# Nanobody substitutions against a secreted protein

Target, a secreted protein or one domain of it: MTGDGVPSRGPKPPPAPVRGALVVDTSRGDRVGEFRGVAGPYWSLRPIRGGPEWEVDPVHARPASAKERLHAETARANARSRGAVL

Starting nanobody: QVQLQESGGGLVQAGGSLRLSCAASGRTDSIKDMGWFRQAPGKEREFVAAVALRRDYTYYADSVKGRFTISRDNAKNTVFLQMNSLKPEDTAVYYCAGKSSPGRLYRPSSADYWGKGTQVTVSS

Predicted complex (target, then binder):
């Protein structure tokens, strides 16, 4: 592991999702966000309806289920038709 | 609540070293990241170094990489900042900071807890 300067400690993080994948933050009431990139020891997620990104510990992140993805994509489409911007 | 107490500041000649300590007390099990900011006279408080405690992941401002090392003791309540190859521009009040929500401790507005600060003065 490069970049952390010590041997690995604690649980190994899951592999980073592809950019744009929908991810559930289980530490924030199962909030769904779009994966934007790795932010040091955290992952950066974008809110489905727009707004400031937030960071999640990867050990509290999971892929969105098919139902959650459908709900999120519907919410995103509705926000886009209202003219919402990020 | 969490209290942070810095120690180890002082006067040192350029090229010298200092080691800062920050002891955390209170409800310390909620802290996700701990680290250091500094503020020189007339300047904004700026990020120096931090550690994400769950994974012992350390991260640094570009201006201190290779010279400063953040670490913590095995009791998990104290972090240290080893400052080597000190320069006059490192002169500042150094503040310990803690953050209890996930996310990097990069901006002063991200910190939930602050120490009172310890002065570091580097003379030429």
């Amino acid at each position: 592991m490069t970049g952390d300067g010590v041997p690995s400690r604690g649980p190994k993080p899951p592999p980073a999702p592809v950019r744009g994948a929908l991810v559930v933050d289980t530490s924030r009431g199962d909030r769904v966000g779009e994966f934007r990139g790795v932010a040091g020891p955290y992952w950066s997620l974008r809110p489905i309806r727009g707004g400031p990104e937030w960071e999640v510990d990867p050990v509290h992140a999971r892929p969105a289920s098919a139902k959650e993805r459908l709900h999120a994509e519907t919410a995103r489409a509705n926000a886009r038709s209202r003219g919402a911007v990020l | 609540q969490v209290q942070l107490q810095e120690s180890g500041g002082g006067l040192v000649q350029a090229g010298g070293s200092l080691r800062l300590s920050c002891a955390a007390s209170g409800r310390t099990d909620s802290i996700k990241d701990m680290g250091w900011f500094r503020q020189a006279p007339g300047k904004e408080r700026e990020f120096v170094a931090a550690v994400a405690l769950r994974r012992d992941y350390t991260y640094y401002a570009d201006s201190v990489k290779g010279r400063f090392t953040i670490s913590r003791d095995n009791a998990k309540n104290t972090v240290f900042l080893q400052m080597n190859s000190l320069k006059p521009e490192d002169t500042a009040v150094y503040y310990c900071a803690g953050k209890s929500s996930p996310g990097r401790l990069y901006r002063p507005s991200s910190a939930d807890y602050w120490g009172k600060g310890t002065q570091v003065t580097v003379s030429s």

The site combines target strand residues Ala39, Tyr42 and Glu55 with nearby loops, including a proline-rich stretch from Arg9 to Pro14. The starting binder reaches it through all three CDRs, its variable loops. Numbering runs sequentially along each chain, without an antibody scheme.

All structures and outcomes here are computed, and none has been measured. Each mutant is built on the running best and compared with it.

## R54K + R55G + G103I

In CDR2, Arg54 forms a salt bridge with target Asp57 and touches Val59, while Arg55 rests on target Pro13. Gly103 in CDR3 grazes target Tyr42 and Glu55.

With these substitutions, the binder may well bind far less avidly in the model, and the starting design stays. No reliable pose emerges. Gly55 offers no side chain for packing and Ile103 may crowd the strands, but their effects cannot be separated.

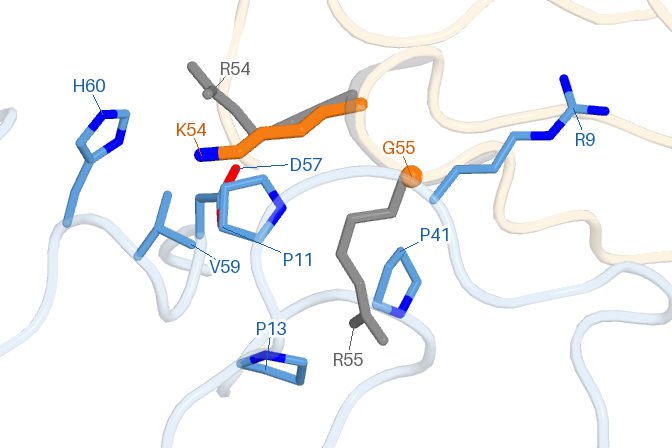
R55G and R54K overlaid on the earlier pose near target Pro13, Asp57 and Val59, with old side chains gray, new ones orange and target residues blue. Throughout, dashed lines are the polar contacts of just the one model drawn; the text counts only contacts that most of the models share.

## K99R + S101T + Y106R

Lys99, Ser101 and Tyr106 all lie in CDR3, and none contacts the target consistently.

The substitutions render the binder more potent in prediction, and all three carry forward. Binder Pro102 gains a backbone hydrogen bond to target Arg28, which Thr101 brushes. Arg106 makes no lasting contact, and Arg99 puts a like charge near Arg28. The gain may therefore come from a better-placed loop backbone.

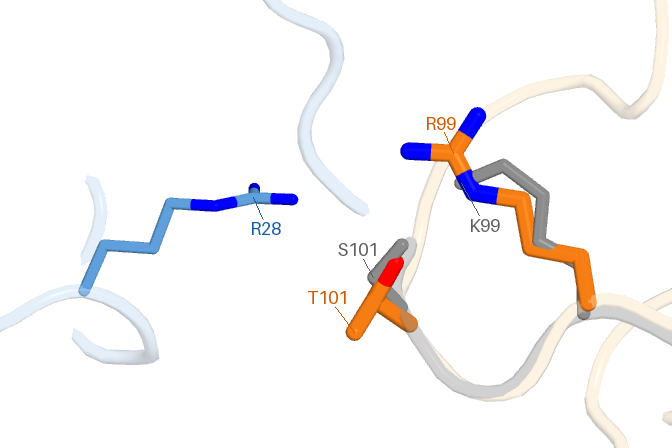
K99R and S101T beside target Arg28.

## R55P + D56L + R99I

Binder Arg55 lies against target Pro13, and Arg99 is near target Arg28. Asp56 in CDR2, initially paired with target Arg9, now has no stable partner.

As far as predicted binding goes, the set is highly detrimental and is dropped. The model cannot place the binder with confidence. Proline restricts the backbone and may distort CDR2, outweighing any relief of charge repulsion at position 99.

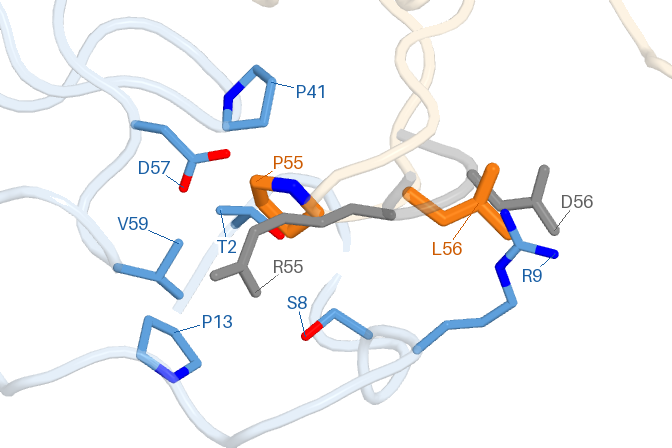
R55P and D56L overlaid on the earlier pose near target Arg9 and Pro13.

## A52R + Y57R + R104N

In CDR2, Ala52 touches target Pro41, and Tyr57 covers target Gly40 and Pro41. Arg104 in CDR3 packs against target Ala39, Tyr42 and Glu55, holding Glu55 by a salt bridge and a backbone hydrogen bond.

The mutant falls far short of the running best in prediction, with no dependable pose, and is discarded. Asparagine cannot form the salt bridge, and two new arginines probably suit the uncharged Gly40–Pro41 surface poorly.

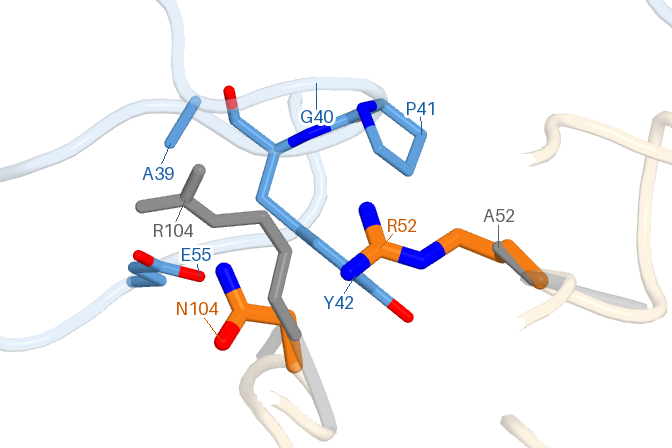
R104N and A52R overlaid on the earlier pose near target Pro41, Tyr42 and Glu55.

## R55W + R106Y + S109E

Binder Arg55 packs only against target Pro13. In CDR3, Arg106 and Ser109 have no regular contacts.

The result is a predicted affinity gain, and this mutant becomes the running best. Trp55 spreads over target Pro11, Lys12, Pro13, Pro41, Asp57 and Val59, and hydrogen-bonds to Asp57. The pose shifts: binder Ala52 moves from target Pro41 to Tyr42, and binder Pro102 meets target Asp57. Tyr106 touches target Met1, while Glu109 stays free. Tryptophan is the likeliest contributor, since its broad ring suits prolines and its NH can bond to a carboxylate.

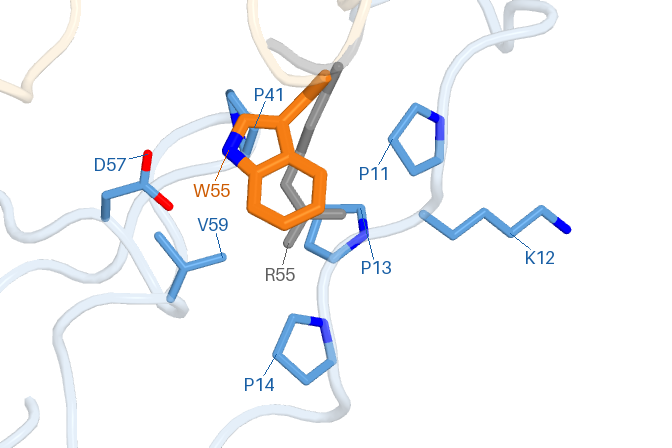
R55W among target Pro11, Pro13, Pro41 and Asp57, with the old binder overlaid on the new pose.

## D33E + G103L + R104K

Asp33 in CDR1 packs against target Tyr42 and hydrogen-bonds to it. Binder Gly103 skims Tyr42 and Glu55, and Arg104 grips target Glu55.

These changes leave a much weaker predicted binder, with an uncertain pose, and are not kept. D33E and R104K both preserve charge, so either precise side-chain geometry matters or Leu103 is too bulky, or both.

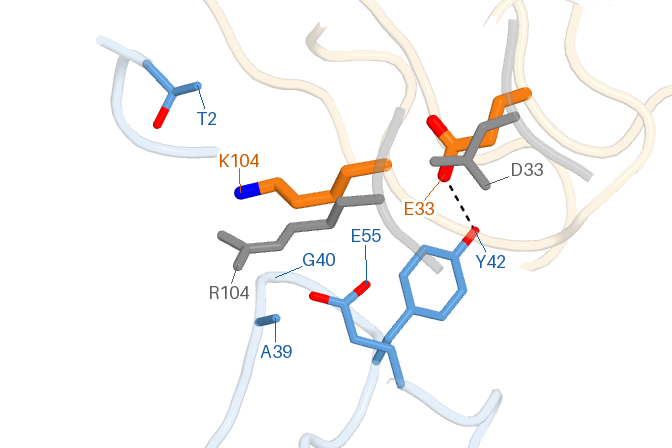
R104K and D33E near target Tyr42 and Glu55.

## D33E + A52M + P102L

Binder Asp33 and Ala52 both contact target Tyr42. Pro102 touches target Asp57 and bonds through its backbone to target Arg28.

With this set, the binder may well bind much less avidly in the model, so the running best stands. No convincing pose is found. All three replacements are larger, which suggests limited room around target Tyr42.

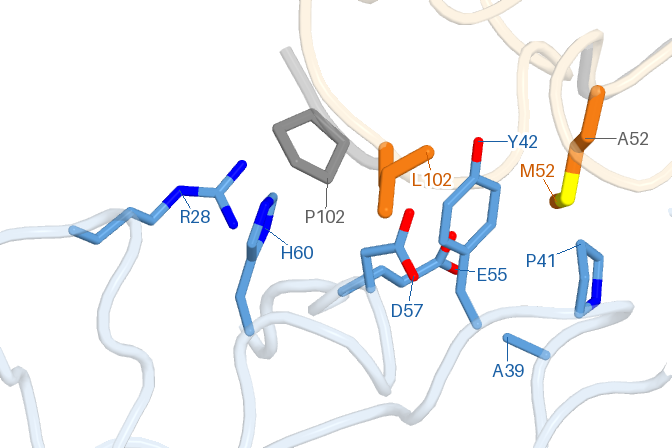
P102L and A52M overlaid on the earlier pose near target Arg28, Tyr42 and Asp57.

## A52F + W55Y + Y57V

Binder Ala52 touches target Tyr42, and Trp55 spans the target's prolines and Asp57. Binder Tyr57 lies on target Gly5, Gly40 and Pro41, hydrogen-bonding to the Gly5 backbone.

The substitutions render the binder far less potent in prediction and are rejected. In a shifted pose, Phe52 reaches target Pro41, Tyr42 and Asp57. Tyr55 keeps Pro11 through Pro13 and adds Pro58 but loses Pro41, Val59 and Asp57, while Val57 retains only Pro41.

Elsewhere, binder Arg54, Tyr59 and Gly103 gain contacts, but Pro102 loses its hold on target Arg28 and Asp57. The new contacts apparently cannot make up for the lost hydrogen bonds and ring packing.

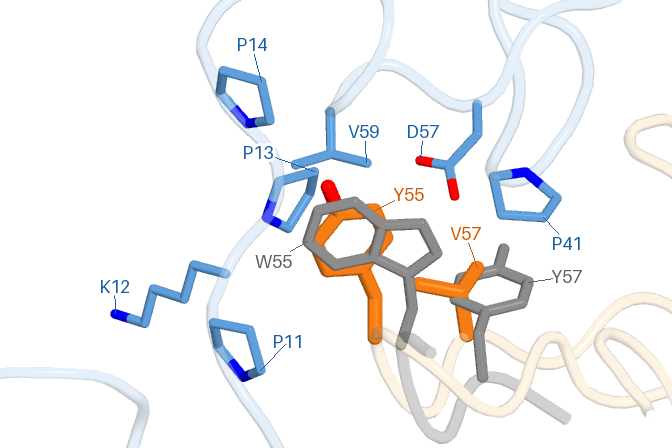
W55Y and Y57V near target Pro11, Pro13, Pro41 and Asp57.

## P102G + Y106R + S110L

In CDR3, Pro102 contacts target Arg28 and Asp57, Tyr106 touches target Met1, and Ser110 has no steady partner.

For predicted binding, the set is beneficial and carries forward. Gly102 keeps the backbone bond to Arg28 but gives up the packing on Asp57, and neither Arg106 nor Leu110 settles on the target. The contacts do not explain the gain, though glycine may let the loop relax.

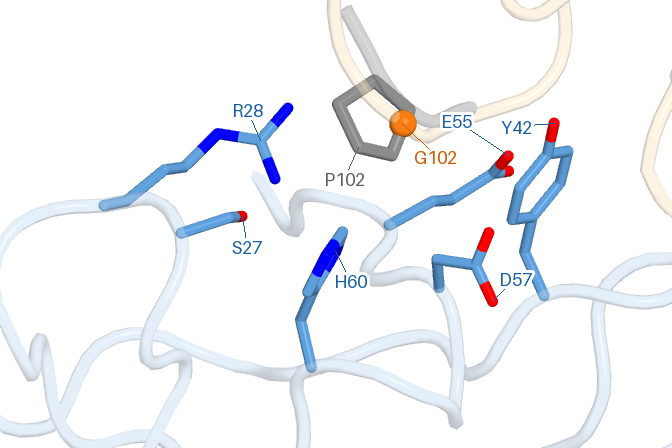
P102G near target Arg28 and Asp57.

## D56W + Y57F + G102S

Binder Asp56 grazes target Arg9 and Gly10, Tyr57 covers target Gly40 and Pro41, and Gly102 bonds to target Arg28.

The mutant is predicted to perform much like the running best, which stays. Trp56 packs against Arg9 and Gly10, and Phe57 preserves the ring contacts. Ser102 keeps the backbone bond and adds packing with target Tyr42 and Asp57. The extra contacts bring no evident benefit, but the hydroxyl of binder Tyr57 seems dispensable here.

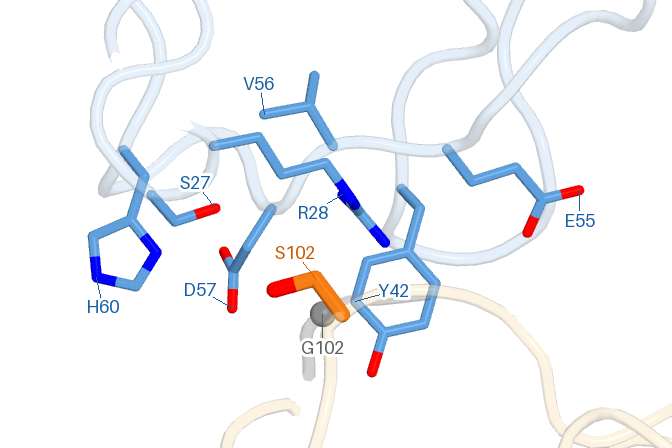
G102S near target Arg28, Tyr42 and Asp57.

## D33K + Y57E + G103R

Binder Asp33 hydrogen-bonds to target Tyr42, Tyr57 rests on target Gly40 and Pro41, and Gly103 sits beside the strands.

The outcome is a large predicted affinity loss with no trustworthy pose, and nothing is kept. Lysine cannot accept the hydrogen bond, glutamate lacks a flat face for Pro41, and arginine needs far more room than glycine. Any of these could be responsible.

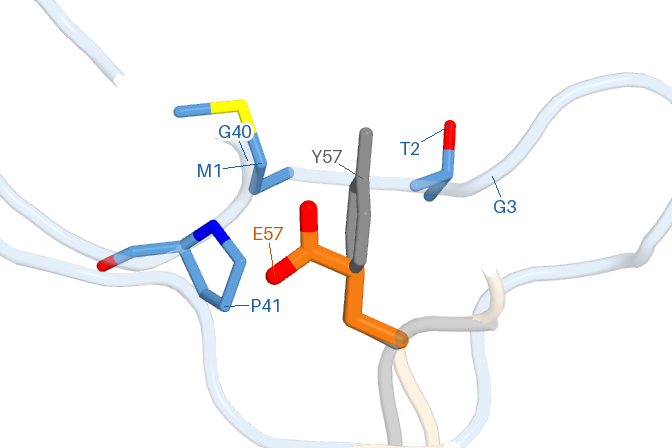
Y57E overlaid on the earlier pose near target Gly40 and Pro41.

## D33F + Y57H + G103N

The same binder positions change: Asp33 at target Tyr42, Tyr57 over target Pro41, and Gly103 near target Glu55.

The substitutions leave a far weaker binder in prediction and are dropped. The pose is again unresolved. Histidine retains a ring, but Phe33 cannot hydrogen-bond through its side chain, and even the modest Asn103 may not fit.

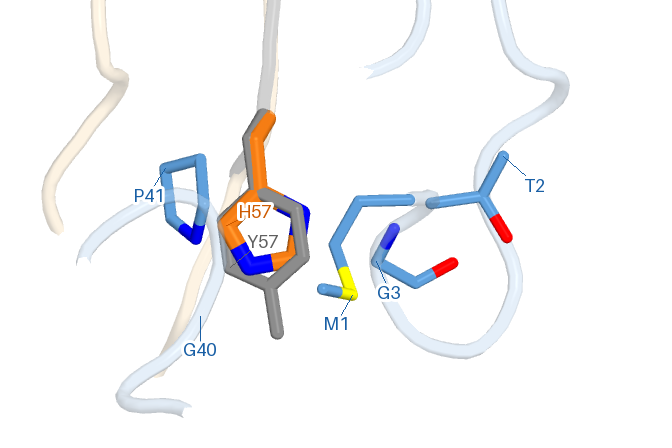
Y57H overlaid on the earlier pose near target Gly40 and Pro41.

## K32V + Y57F + R99Q

Lys32 in CDR1 brushes target Tyr42. Binder Tyr57 packs against target Gly40 and Pro41, and Arg99 sits near the like-charged target Arg28.

With these changes, the binder may well bind less avidly in the model, and the running best remains. Val32 still brushes Tyr42, Phe57 adds target Gly5 and Pro7, and Gln99 has no lasting contact. The contacts do not account for the loss. Because Y57F appeared in a neutral mutant, suspicion falls more on K32V or R99Q.

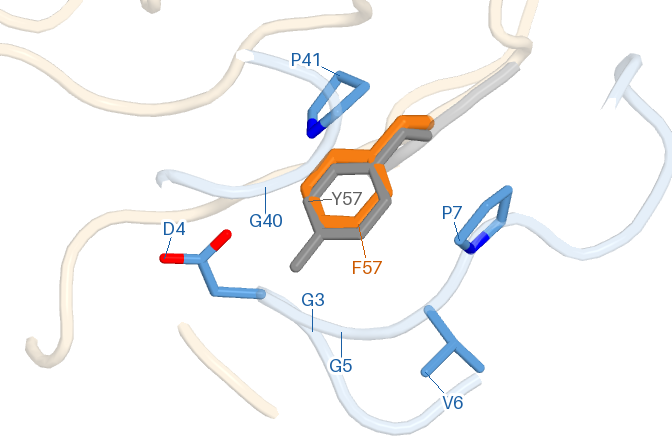
Y57F near target Gly5, Pro7, Gly40 and Pro41.

## D33R + G103D + R104L

Binder Asp33 bonds to target Tyr42, Gly103 lightly touches Tyr42 and Glu55, and Arg104 forms the salt bridge to Glu55.

The set renders the binder much less potent in prediction, without a credible pose, and is discarded. Leucine removes the positive partner of target Glu55 while Asp103 brings a negative charge nearby, probably a poor combination. Reversing the charge at position 33 may add to the damage.

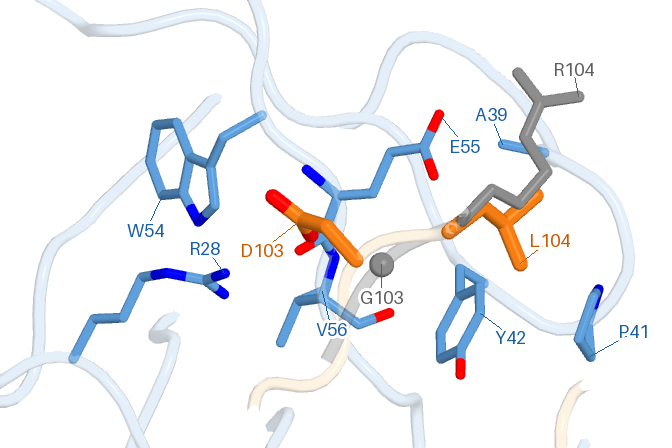
R104L and G103D overlaid on the earlier pose near target Tyr42 and Glu55.

## D56N + G103E + R104L

Binder Asp56 skims target Arg9 and Gly10, while Gly103 and Arg104 face target Tyr42 and Glu55.

As far as predicted binding goes, this is strongly detrimental and is not retained. No reliable pose appears even with Asp33 intact. Since position 56 accommodated tryptophan, the two CDR3 substitutions are the likelier cause.

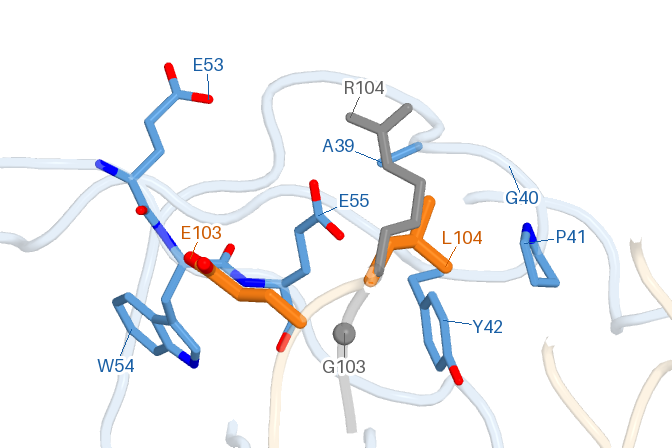
R104L and G103E overlaid on the earlier pose near target Ala39, Tyr42 and Glu55.

## D56W + Y57S + G103I

Binder Asp56 lies near target Arg9, Tyr57 covers target Gly40 and Pro41, and Gly103 borders the strands.

The mutant is predicted to underperform the running best by a wide margin and is dropped. Its placement on the target is uncertain. D56W was tolerated earlier, which points to the missing ring at position 57, the added bulk at 103, or both.

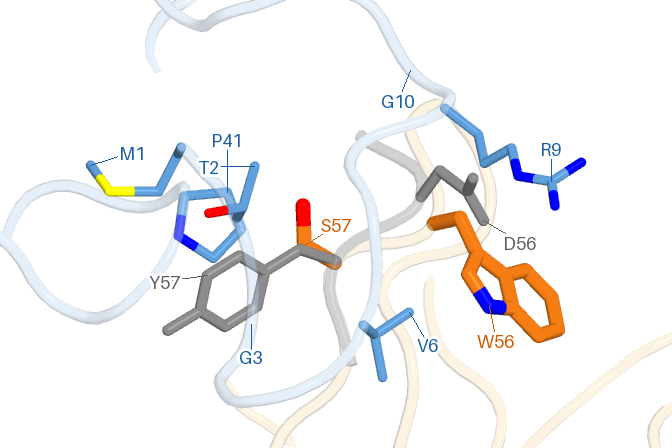
D56W and Y57S overlaid on the earlier pose near target Arg9, Gly10 and Pro41.

## K32Y + R54H + G102S

Binder Lys32 grazes target Tyr42, Arg54 pairs with target Asp57 and touches Val59, and Gly102 bonds to target Arg28.

Predicted affinity is roughly at parity, so the running best stays. Tyr32 packs against target Asp57 and His60, hydrogen-bonding to the latter. Ser102 touches target Tyr42 and Asp57 and adds hydrogen bonds to Arg28 and the Glu55 backbone, while binder Trp55 gains target Pro58. His54 loses the salt bridge and only brushes target Pro11 and Val59, which may cancel these gains.

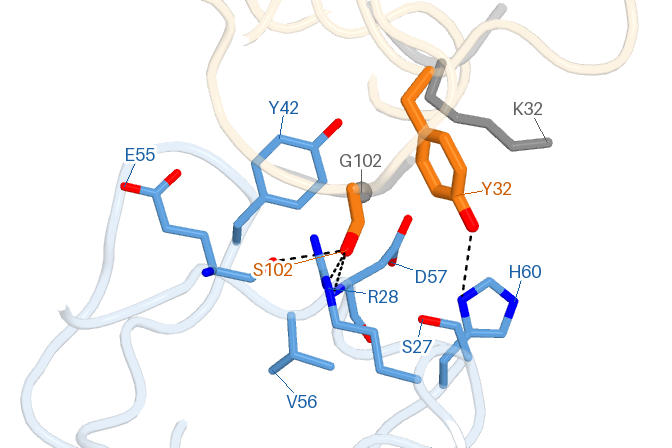
G102S and K32Y near target Arg28, Glu55, Asp57 and His60.

## The final design

The best design overall comes from P102G + Y106R + S110L. Relative to the start, it carries R55W + K99R + S101T + P102G + Y106R + S109E + S110L. It is predicted to bind far better, with a confidently modelled interface.

Final sequence: QVQLQESGGGLVQAGGSLRLSCAASGRTDSIKDMGWFRQAPGKEREFVAAVALRWDYTYYADSVKGRFTISRDNAKNTVFLQMNSLKPEDTAVYYCAGRSTGGRLRRPELADYWGKGTQVTVSS

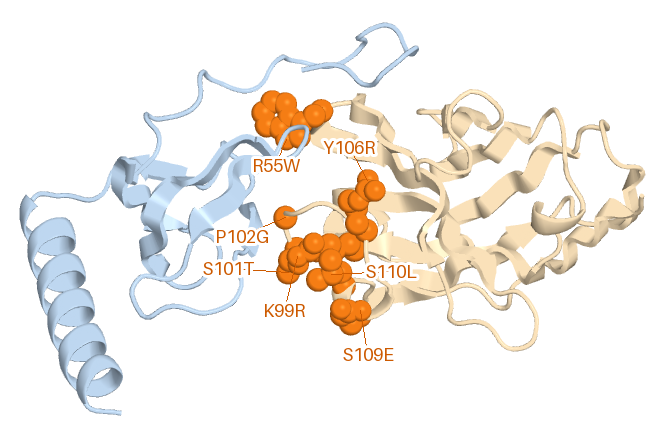
The final complex, with the target pale blue, the binder pale orange and side chains that differ from the start as orange spheres.

## What this target wants

Substitutions came in threes, so each preference is an inference. In CDR2, the predictions favor tryptophan at 55 to cover the target's prolines and bond to its Asp57, and tyrosine or perhaps phenylalanine at 57 over target Gly40 and Pro41. Binder Arg54 supplies a salt bridge to target Asp57, though other contacts may compensate for its loss.

At the strands, they favor binder Asp33 and a small Ala52 against target Tyr42, Gly103 beside them, and Arg104 paired with target Glu55. Every mutant altering any of these four fares far worse. Glycine or serine at 102 maintains the backbone bond to target Arg28, and binder Arg99 is acceptable despite the nearby like charge.

The predictions argue against adding bulk at 52 or 103, removing the six-membered ring at 57, and making even charge-preserving swaps at 33 or 104. Extra contacts alone are no guarantee of stronger predicted binding.